# A minibinder against a Bacillus peptide ABC transporter ATP-binding protein

The binder covers a patch of helices, strands and loops on the ATP-binding protein of a Bacillus peptide ABC transporter, where aromatic and aliphatic side chains lie among charged ones. Every structure and binding effect described here is predicted by computation, not measured.

Target sequence: MDLITFKNMSKEFNSGKQTNRVLTDVNLTIKENELVMITGRSGSGKTTLLNIIAGLDKPTSGSYFYRNHDLTNKNYKQLADFRQNKIGIILQNYPLVDEKNVFENVKIPLWNSDLSKEKQEQHIIEMLRYVGLENKAKAYPKELSGGEAQRVATARALINDPDCILADEPTGSLDEESEQIIFDLLTDLHRVGKTIIIVTHNKDLAKQGERQINISNGVFHSVR

Starting binder, 63 residues: RKVENIKDLTKEEKKEVAERLKEEFPEVFDEDDKLTPQGKILLRIDLGEEAEEVVEDLIEENQ

Co-folded model of the target and the binder:
Amino acid sequence: MDLITFKNMSKEFNSGKQTNRVLTDVNLTIKENELVMITGRSGSGKTTLLNIIAGLDKPTSGSYFYRNHDLTNKNYKQLADFRQNKIGIILQNYPLVDEKNVFENVKIPLWNSDLSKEKQEQHIIEMLRYVGLENKAKAYPKELSGGEAQRVATARALINDPDCILADEPTGSLDEESEQIIFDLLTDLHRVGKTIIIVTHNKDLAKQGERQINISNGVFHSVR
Amino acid sequence: RKVENIKDLTKEEKKEVAERLKEEFPEVFDEDDKLTPQGKILLRIDLGEEAEEVVEDLIEENQ
């Protein structure tokens, strides 16, 4: 089943007098339950692609479908609802909130939830157990290793039970051991039916995905 | 089936959202009551609203 479909999708940015086309005529289908690794050089359009998938930005032209829903012309409020309910996002530039403990960080995406306080707490504890941090719910980010902090960010991304997890360089600042732990967590999610899309420059991790896509100058190339 | 029409917020609803944001997430505001870069990301990714614009509109009105 197709989860993400782009048809002739392009993205341009205007900077003063110039128009910079960052993505050109993208035709891409990502199916449910895929593990997709996206590679490419800095400035190739990888982050722009993730932002469009997440509904944080809109295509300039072409179309974007999520399952049978056309997202191409949704406004930002409709895209925010889509993000909250369908997409889990792990970004290097979205670290934990230092003034909140682990429990409170994982709770953030539930702030508009209809669940009772008791059910929210149950879900948060279950998610912390899943990422191996149940015993650190009261710790603050400064008390965590980089790998532990990233597992909390992963739990935060998962708390609303998204269908699709988008990760932009989720291990870029970690040592090799911690990197593999985070990647194994994401592949475990894939094994239970989630769609996983990882942007990485790490060639060894990219080889562990089911499907590799390289982006060069805004154009997609299948690697395998 | 759970696709619901997202209503535009009234001025009163925007104020209520802004008050709730300041109460629950004071750390996303700087010393000048403006959203930090991290606060803008938090609002867009996890809070499910165009809260960035709502809060900035209300801050501008009160200045």

Each variant carries mutations in the binder and is compared with the parent, the best design up to that point.

## 1. p.Glu24Tyr and p.Gln38Leu

Together, p.Glu24Tyr and p.Gln38Leu are predicted to be deleterious. In the parent, Glu24 in helix 1 lies against target Trp111 and makes a backbone hydrogen bond to target Lys100, while Gln38 in helix 2 touches target Pro95. The variant has no reliable placement, leaving the cause unclear.

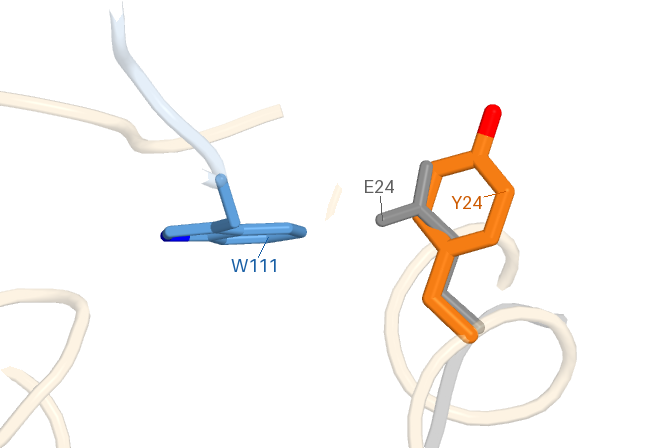
p.Glu24Tyr, overlaid on the parent's pose near Trp111, with the old side chain gray, the new one orange and the target blue. The close-ups each come from a single predicted structure, whose polar contacts are dashed; the text goes by what most predictions agree on, which may be fewer bonds.

## 2. p.Asp46His and p.Leu47Phe

The variant with p.Asp46His and p.Leu47Phe is a poorer predicted binder. At the end of helix 2, Asp46 hydrogen-bonds to target Tyr94 and Leu47 rests against target Trp111. Either new ring might crowd this area, but the variant's position is too uncertain to tell.

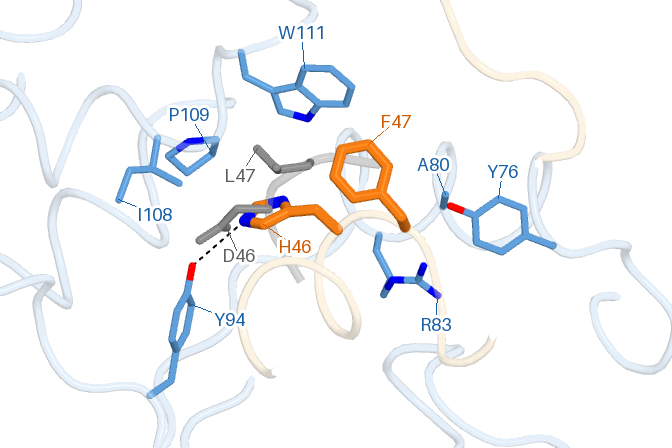
p.Asp46His and p.Leu47Phe with target Tyr94, Ile108, Pro109 and Trp111.

## 3. p.Leu21Glu and p.Asp46Glu

With p.Leu21Glu and p.Asp46Glu, the modelled interaction gets weaker. No dependable arrangement emerges. Leu21 in helix 1 gives target Trp111 a nonpolar neighbor, a role that probably suits a carboxylate poorly, though the longer acid at position 46 may also contribute.

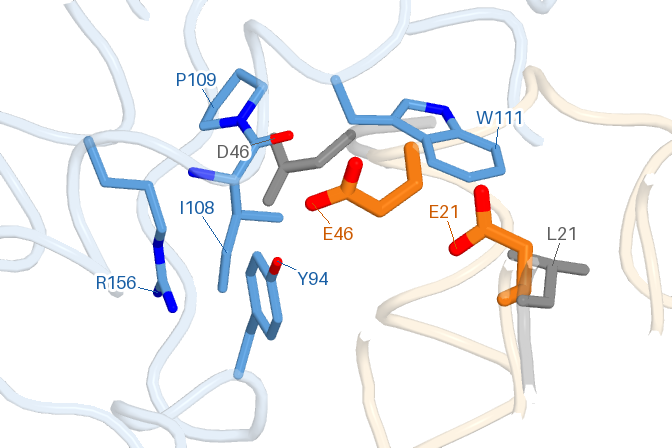
p.Leu21Glu and p.Asp46Glu, overlaid on the parent's pose near target Tyr94, Trp111 and Arg156.

## 4. p.Leu42Ala and p.Ile45Met

Combining p.Leu42Ala with p.Ile45Met is predicted to be harmful. Both original helix 2 residues meet target Tyr94, with Leu42 also reaching target Ile108 and Ile45 target Ile89. Alanine removes hydrophobic bulk and methionine changes its shape, which may explain why the variant docks only tentatively.

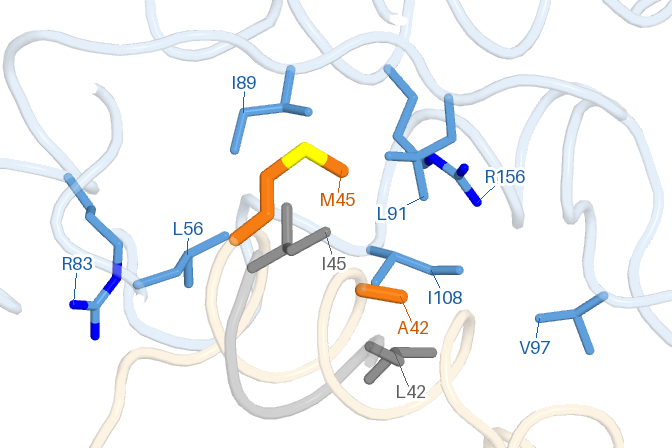
p.Leu42Ala and p.Ile45Met with target Leu56, Ile89, Leu91 and Ile108.

## 5. p.Glu49Asp

p.Glu49Asp is predicted to be beneficial. In helix 3, Glu49 only grazes target Ala80, whereas the shorter Asp49 settles against target Lys77, despite the nearby negative charge of target Asp81. Elsewhere, binder Asp8 gains a salt bridge to Lys77, Glu24 a hydrogen bond to target Trp111, and Glu52 a contact with target Tyr76. The benefit may therefore come from a broader adjustment in fit. This variant becomes the parent.

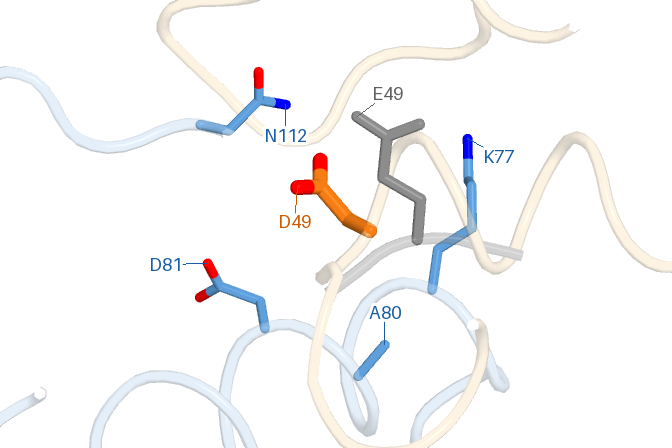
p.Glu49Asp with target Lys77, Ala80 and Asp81.

## 6. p.Asp8Glu and p.Glu27Asp

The pair p.Asp8Glu and p.Glu27Asp is predicted to destabilize the complex severely. The parent's loop residues Asp8 and Glu27 form salt bridges with target Lys77 and Lys100, respectively. Both charges survive, so altered reach may matter, but the variant yields no trustworthy geometry to check.

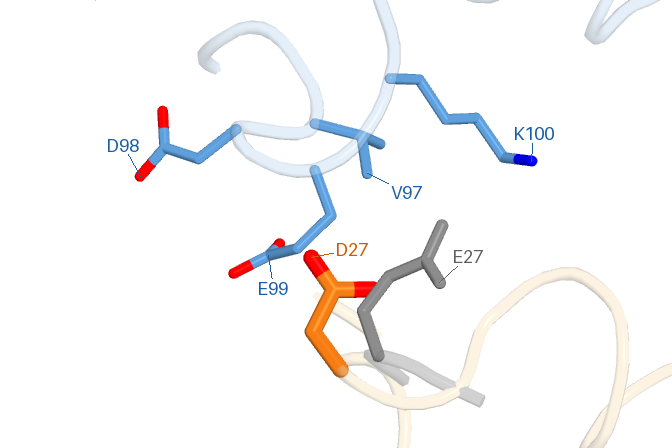
p.Glu27Asp with target Val97, Glu99 and Lys100.

## 7. p.Ala51Ile

p.Ala51Ile gives a poorer predicted binder. The larger helix 3 side chain turns a glancing contact with target Trp111 into real packing. However, binder Ile6 leaves target Lys77 and Asp81, and Asp8 loses its salt bridge, suggesting that the added bulk disturbs the fit elsewhere.

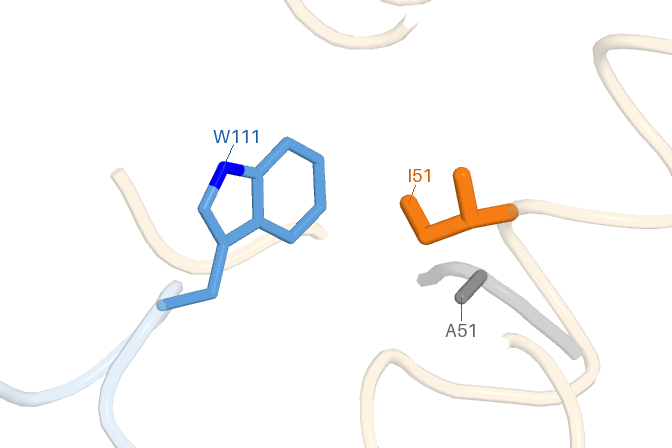
p.Ala51Ile beside target Trp111.

## 8. p.Glu24Arg and p.Leu42Asp

The modelled interaction gets much weaker with p.Glu24Arg and p.Leu42Asp. The binder's placement becomes uncertain. Arginine replaces an acid that hydrogen-bonds to target Trp111 and brings positive charge near target Lys100. Aspartate puts a charge where leucine met target Tyr94 and Ile108. Either could be costly.

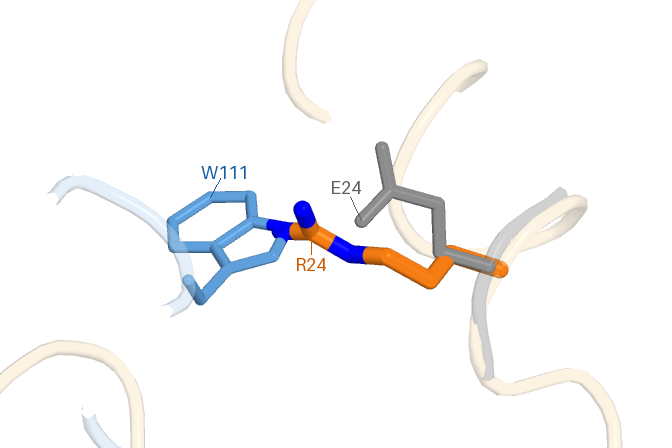
p.Glu24Arg, overlaid on the parent's pose beside target Trp111.

## 9. p.Glu27Asp and p.Ile45Val

p.Glu27Asp with p.Ile45Val is predicted to be deleterious. Asp27 loses the salt bridge to target Lys100 and the contact with target Val97, and sits near the like charge of target Glu99. Val45 keeps isoleucine's target partners, Leu56, Ile89 and Tyr94. The contacts point toward position 27, although neither mutation is tested alone.

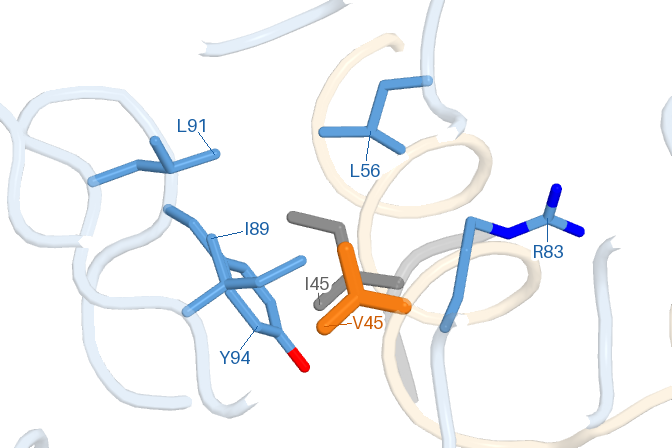
p.Ile45Val with target Leu56, Ile89 and Tyr94.

## 10. p.Asp8Tyr and p.Ile41Met

Introducing p.Asp8Tyr and p.Ile41Met is predicted to stabilize the complex. Tyr8 trades the salt bridge with target Lys77 for packing against it and a hydrogen bond to target Asn75. An aromatic ring can plausibly cover lysine's long nonpolar stem. In helix 2, Met41 keeps isoleucine's contact with target Tyr94 but not with Asn93. Binder Asp49 also gains a backbone hydrogen bond to Lys77. The credit cannot be divided, and both mutations carry forward.

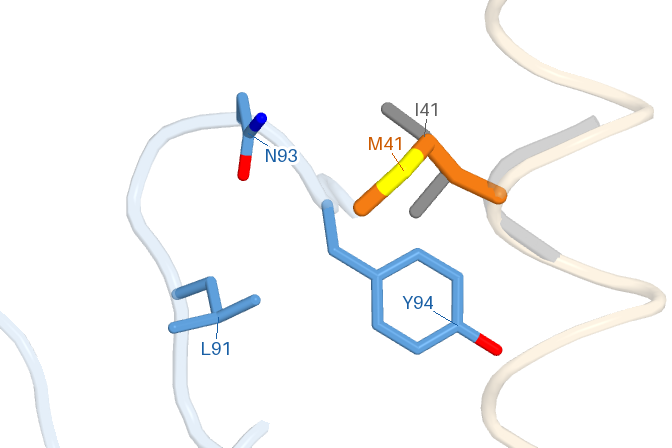
p.Ile41Met with target Leu91, Asn93 and Tyr94.

## 11. p.Lys2Arg and p.Gly48Leu

p.Lys2Arg plus p.Gly48Leu is predicted to be very harmful. Neither new loop residue engages much: Arg2 skims target Asp114, and Leu48, like the glycine, only brushes target Gln84 and Asn112. Meanwhile, binder Ile6 loses target Lys77 and Asp81, and Tyr8 loses target Asn75. Glycine may permit a turn between helices 2 and 3 that leucine strains.

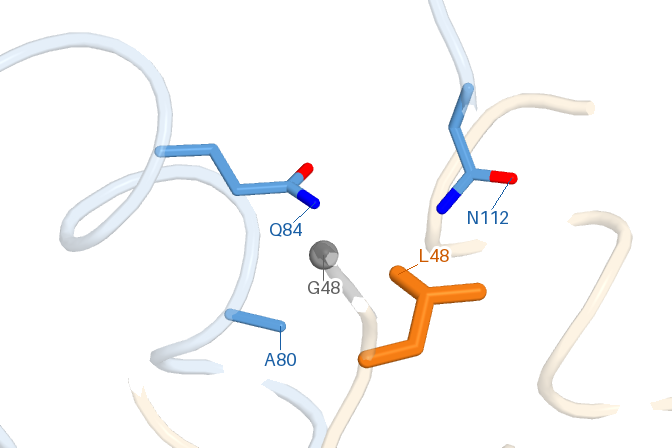
p.Gly48Leu with target Ala80, Gln84 and Asn112.

## 12. p.Arg1Gly and p.Asp46Ala

Carrying p.Arg1Gly and p.Asp46Ala makes this variant a far poorer predicted binder. It finds no convincing placement. The terminal Arg1 hardly meets target Asn85, whereas Asp46 hydrogen-bonds to target Tyr94 and lies against Pro109. Losing that carboxylate seems the likelier cause.

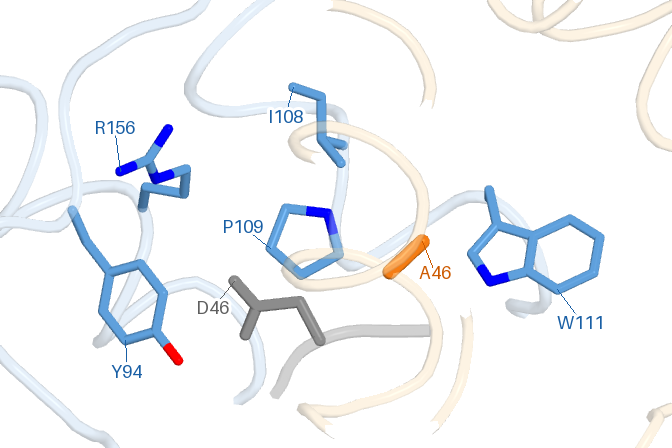
p.Asp46Ala with target Tyr94, Pro109 and Arg156.

## 13. p.Asp46Glu

On its own, p.Asp46Glu is predicted to be deleterious. Glu46 keeps the hydrogen bond to target Tyr94, reaches target Ile108 and forms a salt bridge with target Arg156. Yet backbone hydrogen bonds from binder residues 46 and 47 to target Gln84 and Asn112 disappear, as does binder Arg44's contact with target Tyr76. The extra methylene may displace the end of helix 2, outweighing the new contacts.

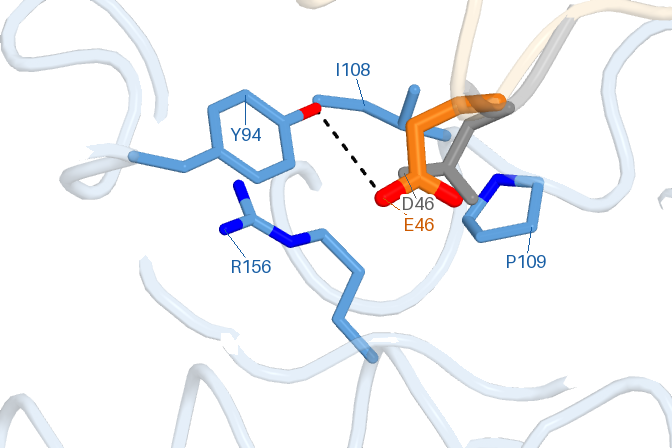
p.Asp46Glu with target Tyr94, Ile108, Pro109 and Arg156.

## 14. p.Phe25Ile and p.Arg44Pro

Together, p.Phe25Ile and p.Arg44Pro are predicted to destabilize the complex greatly. The docking is unreliable. The parent's loop residue Phe25 nestles among target Lys100, Ile108 and Trp111, while Arg44 hydrogen-bonds to the backbone of target Leu56. Isoleucine lacks the broad ring, and proline cannot donate that bond and may distort helix 2.

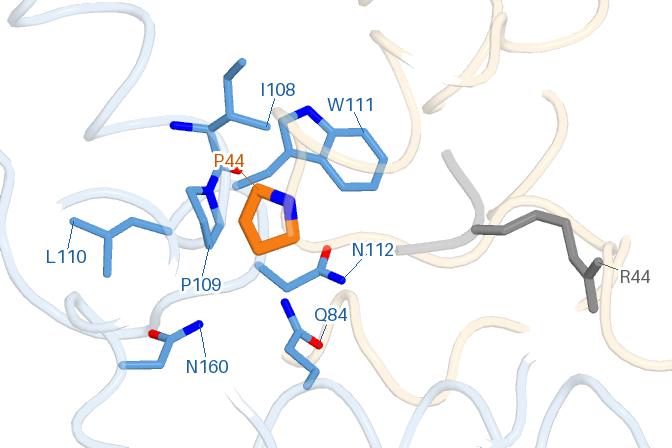
p.Arg44Pro, overlaid on the parent's pose with target Gln84, Pro109 and Asn112.

## 15. p.Glu24Asp and p.Gln38Phe

With p.Glu24Asp and p.Gln38Phe, the modelled interaction gets stronger. Asp24 preserves the hydrogen bonds to target Lys100 and Trp111 and adds packing against the tryptophan. Gln38 has no lasting contact in this parent, but Phe38 covers target Tyr94, Pro95 and Val97, a largely nonpolar patch suited to a ring. Binder Asp46 also gains a salt bridge to target Arg156. Neither mutation is isolated, and both are kept.

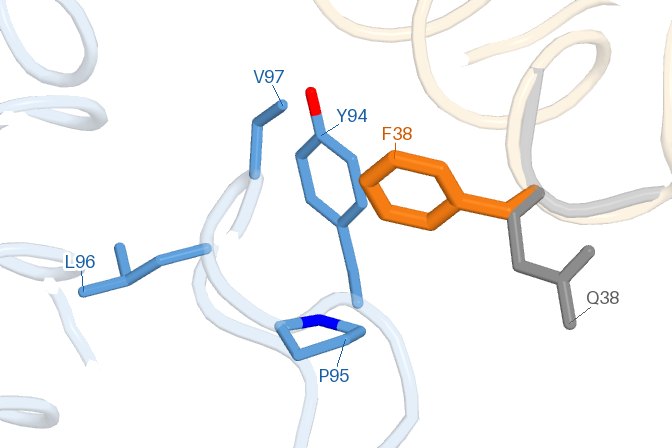
p.Gln38Phe with target Tyr94, Pro95 and Val97.

## 16. p.Phe25Ser

p.Phe25Ser is predicted to be strongly deleterious. The variant has no credible docked position. Small, polar serine presumably cannot fill the space among target Lys100, Ile108 and Trp111, and this single mutation shows how much the prediction depends on Phe25.

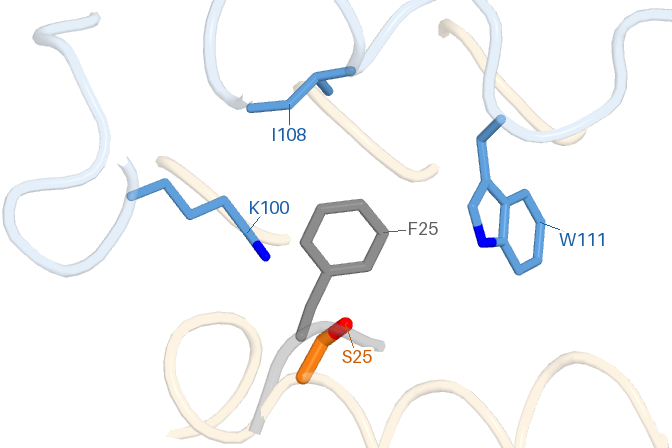
p.Phe25Ser, overlaid on the parent's pose with target Lys100, Ile108 and Trp111.

## The resulting design

Variant 15 is the best overall, a far better predicted binder than the start, with a confidently modelled interface. It carries p.Asp8Tyr, p.Glu24Asp, p.Gln38Phe, p.Ile41Met and p.Glu49Asp.

Final sequence: RKVENIKYLTKEEKKEVAERLKEDFPEVFDEDDKLTPFGKMLLRIDLGDEAEEVVEDLIEENQ

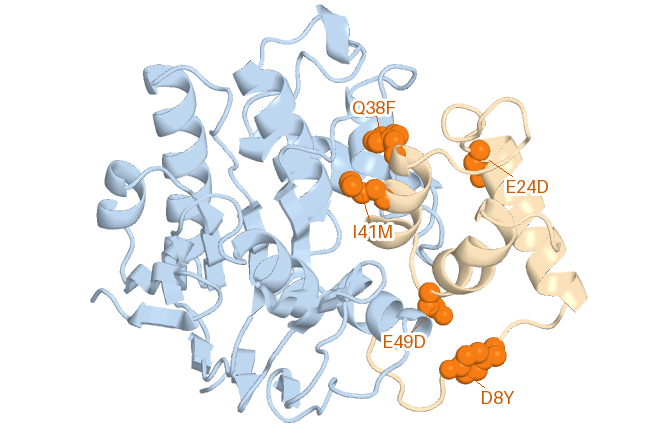
The final complex, with the target pale blue, the binder pale orange and side chains that differ from the start as orange spheres.

## What the target wants

The predictions favor nonpolar cover around target Tyr94, Ile108 and Trp111. Binder Phe25, Leu21 and Leu47 surround the tryptophan, while Phe38, Met41, Leu42 and Ile45 meet the tyrosine.

They also favor acids of the right length: aspartate at binder position 46 for target Tyr94 and Arg156, aspartate at 49 beside target Lys77, and probably glutamate at 27 for target Lys100. Binder Asp24, Tyr8 and Arg44 supply further hydrogen bonds, though their evidence comes from paired mutations.

The predictions argue against removing the ring at binder position 25, lengthening Asp46 or adding bulk at 51. Less certainly, they disfavor charge at 21 or 42, proline at 44 and replacing Gly48. A new contact is a poor trade when it loosens the hold around target Lys77.